Editing a minibinder against a histidine triad nucleotide-binding protein

The target is a histidine triad nucleotide-binding protein from Clostridiaceae bacterium: MKTKEDCIFCKISSGDIPSKFVWSNEDVIAFHDMNPQAPVHVLLVPRHHSDNILDLAAEEEGRQVFSQLLAAVPRVADALGVSESGFRLIINTGKGGGQSVMHLHIHLVAGEGLSESIV

The starting binder, our first reference, is: SDGIDYSDKQVDKLIDILKGMDESERDMALKFIWNQMSDSSKEKHYKRLKKHFPDQIEKYYKEWLKNQ

Modelled complex:
Amino acid sequence: MKTKEDCIFCKISSGDIPSKFVWSNEDVIAFHDMNPQAPVHVLLVPRHHSDNILDLAAEEEGRQVFSQLLAAVPRVADALGVSESGFRLIINTGKGGGQSVMHLHIHLVAGEGLSESIV
Amino acid sequence: SDGIDYSDKQVDKLIDILKGMDESERDMALKFIWNQMSDSSKEKHYKRLKKHFPDQIEKYYKEWLKNQ
Repeated sequence: MKTKEDCIFCKISSGDIPSKFVWSNEDVIAFHDMNPQAPVHVLLVPRHHSDNILDLAAEEEGRQVFSQLLAAVPRVADALGVSESGFRLIINTGKGGGQSVMHLHIHLVAGEGLSESIV
Repeated sequence: SDGIDYSDKQVDKLIDILKGMDESERDMALKFIWNQMSDSSKEKHYKRLKKHFPDQIEKYYKEWLKNQ
């Protein structure tokens, strides 16, 4: 498992920054975004560090790490009570795509007020 | 409301971690930690956190008081 010392999400994953999780296992942590943009706004974060989806896709372990994220989605959605009502998953890539923390993560957003417009 | 009650020792360790980070990572981590703190922990540790991170903590504390 790769980690990066100067990464906030790695420190949250290791417990160096004690944190409250919506859900977690050995591979994935999920926690509320510090600047929520919807009534429900949770980040799904692999414990494995890659800066973004392109870097992850280039790694030998990349498909397995992404499969672990996929497996976490229904668990996190169920913990949040949004499996039937619905949610949106967003992966921002690079500064031009709105990524502010350089550790791959998936935004899960849900709640009233989400529209069909993606922006 | 259900935030984390950090002990004095945990806050000391968090201050050390934050000071070892570059500024942009530090600002994000500090905001994350502050937002996770319980109300009692915010009151208890505000002055010590402000001593080390005065501008950021003063802003967060004022926002928190406004949203009580």

All structures and outcomes here come from computation, not experiment.

Problem: If the binder receives I17H/M28W, would you predict stronger or weaker binding?

Solution: Weaker. H17 hydrogen-bonds to target K11, and W28 leaves target V101 for a hydrophobic patch including I8, I12 and F31. Binder F32 already uses that patch and loses target I17, so the rings may compete.

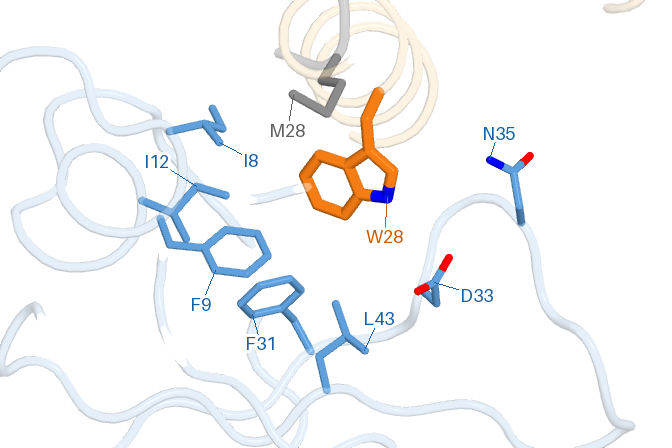
M28W near target I8, F9, I12 and F31, with the old side chain gray, the new orange and target residues blue. In every panel, a dashed line is a polar contact in that particular model; a bond that most other predictions lack is treated as absent in the text.

Problem: Rate K13M/M28E: is it predicted to help, hurt or be neutral?

Solution: It hurts greatly. M13 lies against target K11 and D16, but E28 trades target V101 for S100, the binder shifts, and its L14, I17 and M21 each lose packing. A charge probably suits the valine's surface poorly.

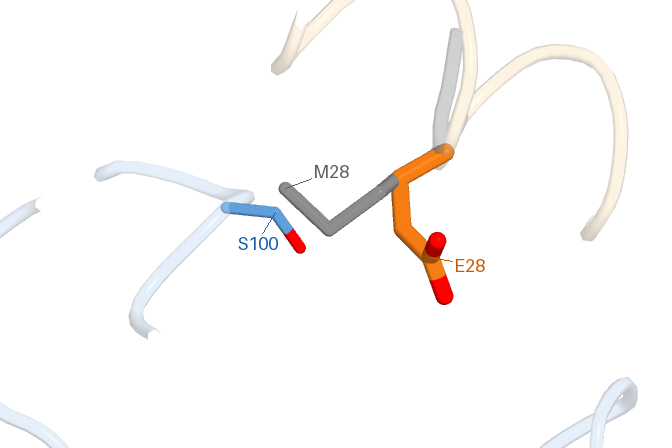
M28E beside target S100, with the old binder laid onto the new pose.

Problem: What consequence does I17R/Q36D have for predicted binding?

Solution: It becomes much weaker, and the binder cannot be placed reliably. In the reference, binder I17 rests on target K11 and D16, while Q36 hydrogen-bonds to the target backbone at P18 and K20. Aspartate cannot donate such bonds, though either edit could be responsible.

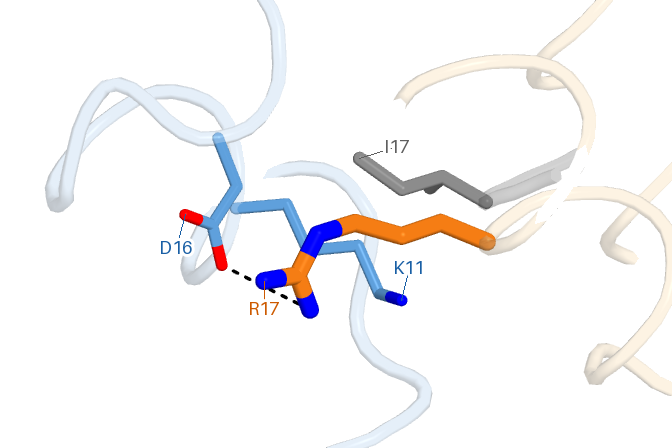
I17R with target K11 and D16.

Problem: Does M21N/N35L give better predicted affinity than the reference?

Solution: No, poorer. N21 gains a hydrogen bond to the backbone of target D6 but leaves target K11. L35 touches target M34 yet lacks the amide that bonded to its backbone, and binder Q36 loses its bond to target P18.

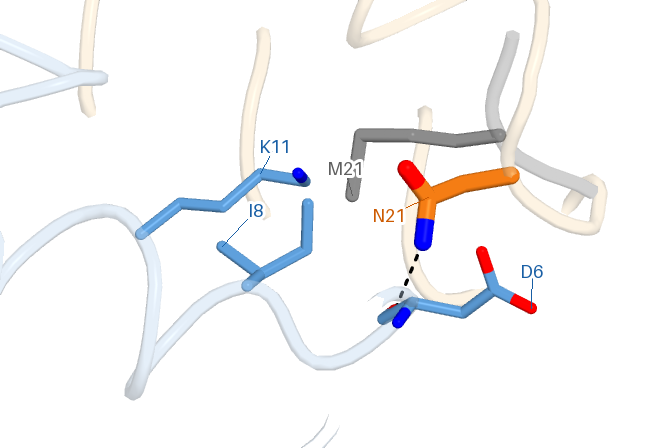
M21N with target D6, I8 and K11.

Problem: With G20H/E25D, would you expect a stronger or weaker binder?

Solution: Weaker, by prediction. Binder position 20 only grazes target D6 either way. E25 hydrogen-bonds to the backbone of target I8, whereas D25 does not, probably because it is a carbon shorter.

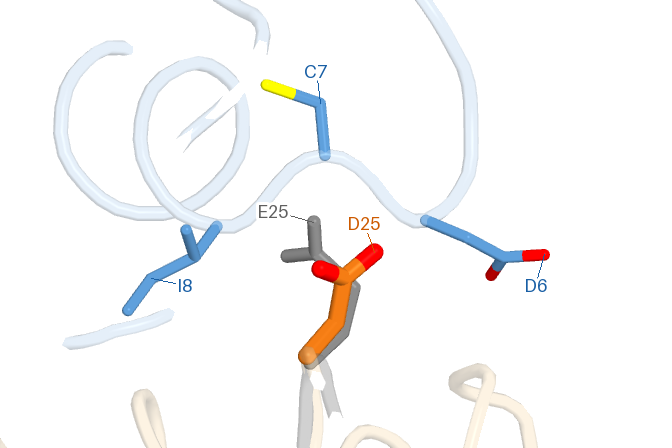
E25D with target D6, C7 and I8.

Problem: Does E25M/M28I help, hurt or leave modelled binding alone?

Solution: It helps, and this step becomes the reference. M25 replaces the hydrogen bond to target I8 with packing, while I28 stays on target V101. Binder F32 also reaches target I8, and binder K13 forms a salt bridge with target D16. Nonpolar side chains seem to suit the target's isoleucine and valine, though neither edit is tested alone.

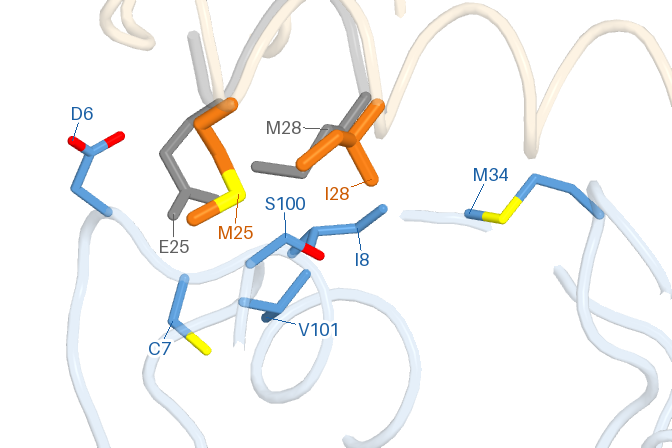
E25M/M28I with target C7, I8, M34 and V101.

Problem: What does M21F/F32Y do to computed binding?

Solution: It becomes stronger, and both edits join the reference. F21 moves from target K11 onto D6, C7 and I8. Y32 stays against target I8, I12, I17, F31 and M34 and adds a hydrogen bond to S19. Tyrosine plausibly suits a greasy patch with a polar rim, but the gain belongs to the pair.

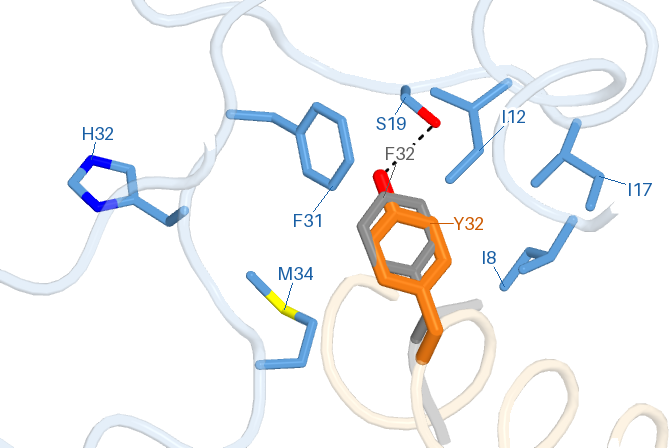
F32Y among target I8, I12, I17, S19, F31 and M34.

Problem: Does D2G/A29R beat the reference in predicted affinity?

Solution: No, it is far poorer. G2 loses the backbone hydrogen bond to target K20. Where small A29 sits against target I8, R29 goes to target M34, and the binder shifts. Arginine is probably too bulky for so close an approach.

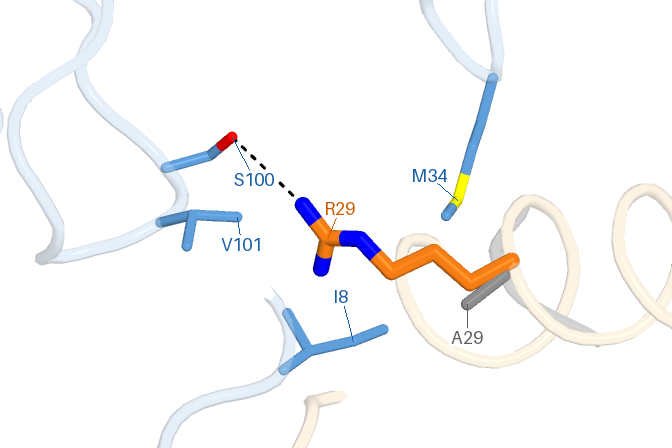
A29R with target I8 and M34, the old binder laid onto the new pose.

Problem: Would you call the binder with Y6F/Y32F stronger or weaker?

Solution: It is predicted to be weaker. Both rings keep their packing, but position 6 loses its hydrogen bond to the backbone of target P18, and position 32 its bond to target S19. Only hydroxyls are removed, so at least one appears to matter.

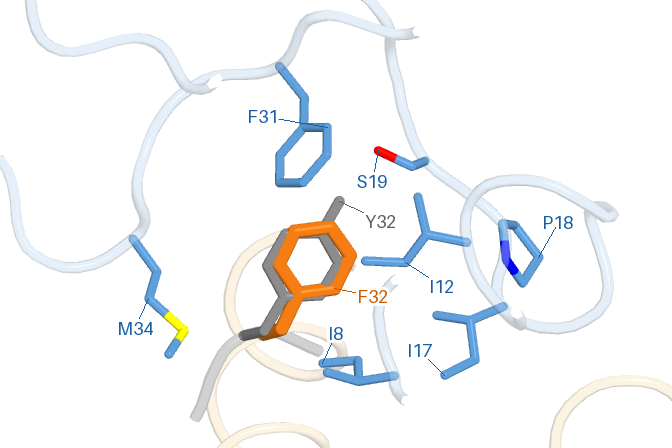
Y32F with target I12, I17, S19 and F31.

Problem: Rate G3D/Y32E for predicted binding: helpful, harmful or neutral?

Solution: Very harmful. E32 loses target I12, I17, S19 and F31, and its charge is probably costly in this hydrophobic patch. Binder D3 takes over the backbone bond to target K20 from D2, while Y6 loses its bond to target P18.

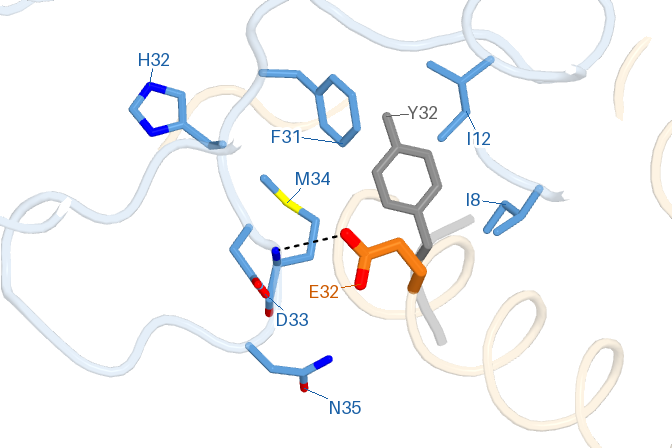
Y32E with target I8, I12, F31 and M34.

Problem: How does D2Y/K31N affect modelled binding?

Solution: It is about unchanged, so the reference stays. Y2 gives up the backbone bond to target K20, while N31 hydrogen-bonds to target N35. Binder N35 loses its bond to target M34, and binder D22 gains one to target D6. The exchanges may cancel.

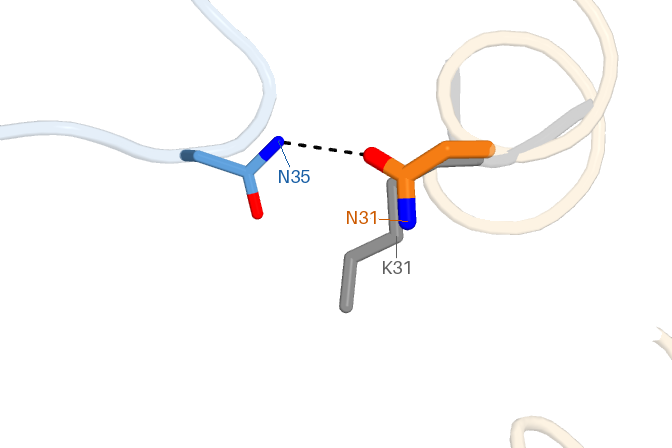
K31N beside target N35.

Problem: Is predicted affinity better with G20T/K31E than in the reference?

Solution: No, about equal, and the edits are not kept. T20 makes no lasting contact, and E31 hydrogen-bonds to target N35. With lysine, asparagine and glutamate all tolerated, charge seems unimportant at binder position 31.

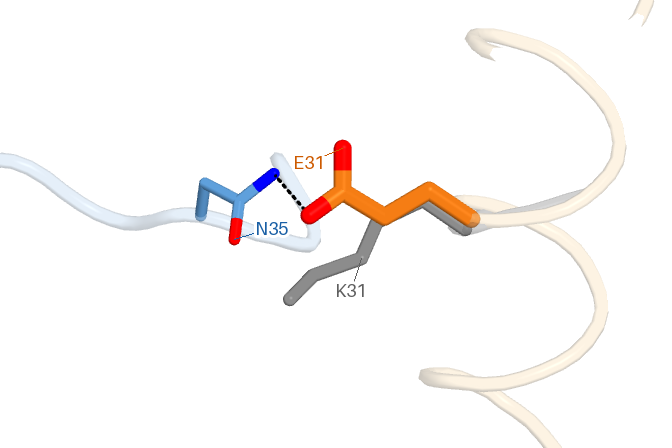
K31E beside target N35.

Problem: If Y6T/Q10Y is made, is the modelled binder stronger or weaker?

Solution: Much weaker. Y10 lies on target P18 and hydrogen-bonds to the backbone of target G15 and D16, but T6 loses both its packing and its bond to P18. Apparently a tyrosine elsewhere cannot replace the one at position 6.

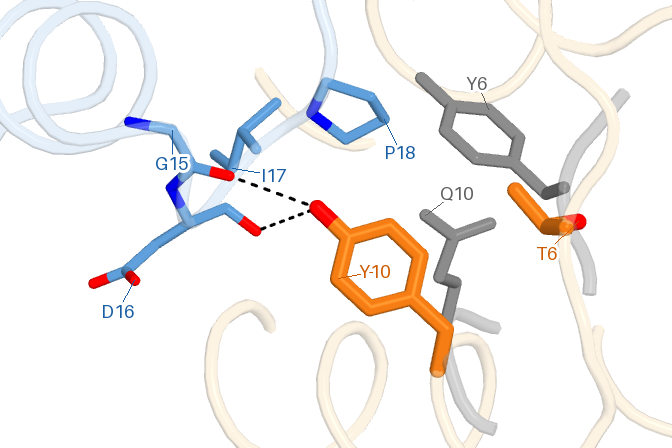
Y6T/Q10Y with target G15, D16, I17 and P18.

Problem: Is I4G/I17L predicted to help, hurt or do neither?

Solution: It hurts badly. L17 keeps the same target partners, whereas G4 lets go of target S19 and K20, and the hydrogen bonds from binder D2 and Y6 vanish. This suggests that I4 anchors the binder's opening loop, although a cost from leucine remains possible.

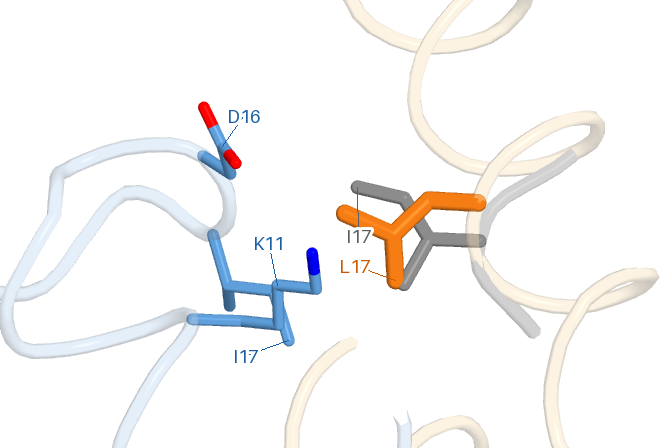
Binder I17L with target K11, D16 and I17.

Problem: What follows from A29V/Q36F for computed binding?

Solution: It becomes much weaker. F36 touches target I12, I17 and S19 but sacrifices the hydrogen bond to P18. V29 still meets target I8, while binder M25 loses that residue and I28 loses target V101. Added bulk may disturb how this helix sits.

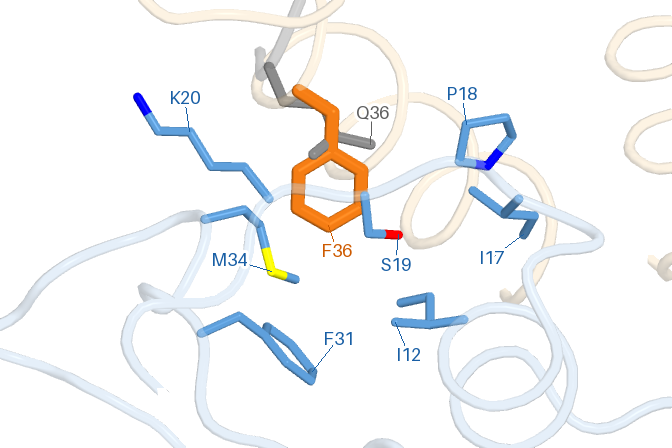
Q36F with target I12, I17, P18 and S19.

Problem: Does G3L/Q36E improve on the reference's predicted affinity?

Solution: No, it is far poorer. E36 lacks glutamine's donor group and exchanges the backbone bond to target P18 for contact with target M34. L3 takes over the bond to target K20, and binder Y6 also loses its bond to P18, hinting at a rearranged loop.

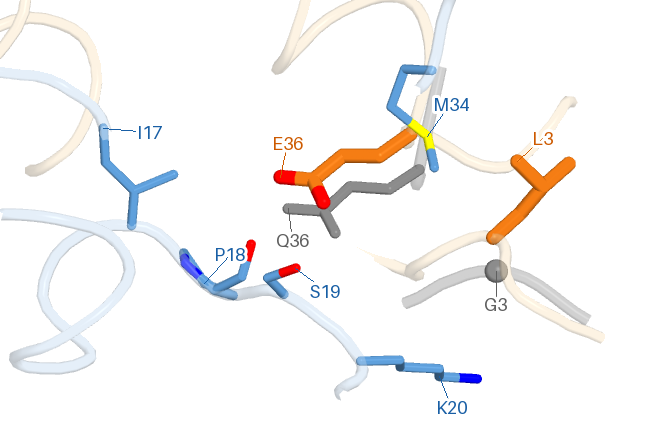
G3L/Q36E with target P18, S19, K20 and M34.

Problem: Would Y6N/I33F make a stronger or weaker binder?

Solution: A much weaker one, as modelled. N6 only brushes target P18, without tyrosine's hydrogen bond, and F33 moves from target I17 to P18. This fits a need for tyrosine at position 6, though F33 may share the blame.

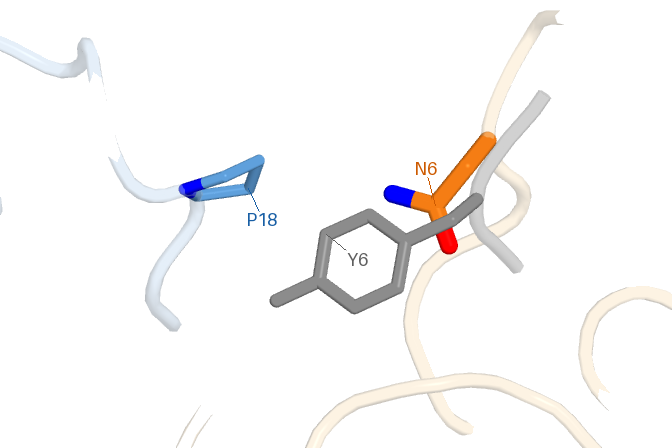
Y6N beside target P18.

Problem: Rate L14R/M25Y: does predicted binding gain, suffer or hold steady?

Solution: It suffers severely, and no trustworthy bound arrangement emerges, so new contacts cannot explain it. In the reference, L14 covers target I17 and M25 covers target I8. Charge at the first site or bulk at the second could be at fault.

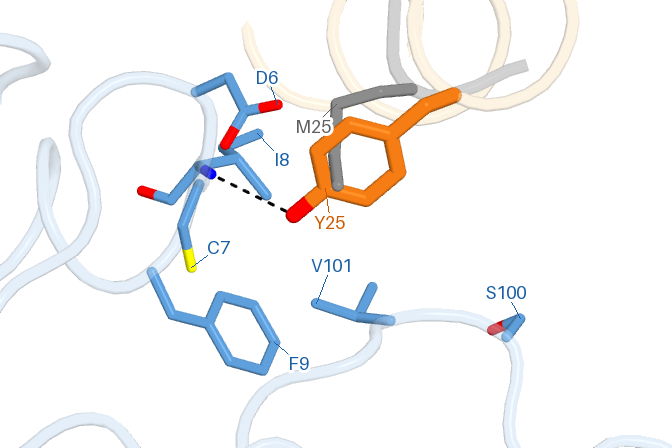
M25Y with target D6, C7, I8 and V101.

The best design overall carries M21F/E25M/M28I/F32Y, and its interface is predicted with confidence: SDGIDYSDKQVDKLIDILKGFDESMRDIALKYIWNQMSDSSKEKHYKRLKKHFPDQIEKYYKEWLKNQ

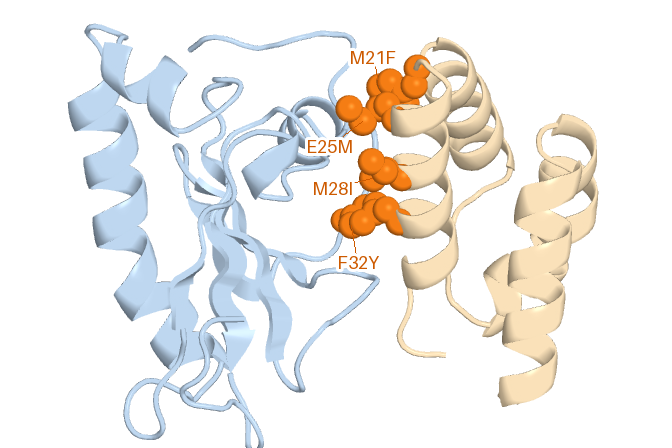
The final complex, target pale blue and binder pale orange, with side chains that differ from the start as orange spheres.

The predictions favor a binder that covers the target's hydrophobic patch of I8, I12, I17, F31 and M34, with a tyrosine at binder position 32 that also hydrogen-bonds to target S19. Around it they favor nonpolar side chains of fitting size: binder F21, M25 and a small A29 against target I8, I28 against target V101, and L14, I17 and I33 against the target's own I17.

They also favor holding the target loop from P18 to K20, through packing by binder I4 and hydrogen bonds to its backbone from Y6 and Q36. Binder positions 2, 20 and 31 tolerate some change. Since edits come in pairs, single-position lessons are inferences, but the predictions disfavor new charges on the hydrophobic face, extra bulk at 29, smaller side chains at 4 or 6, and loss of the amide at 36, even when fresh contacts appear elsewhere.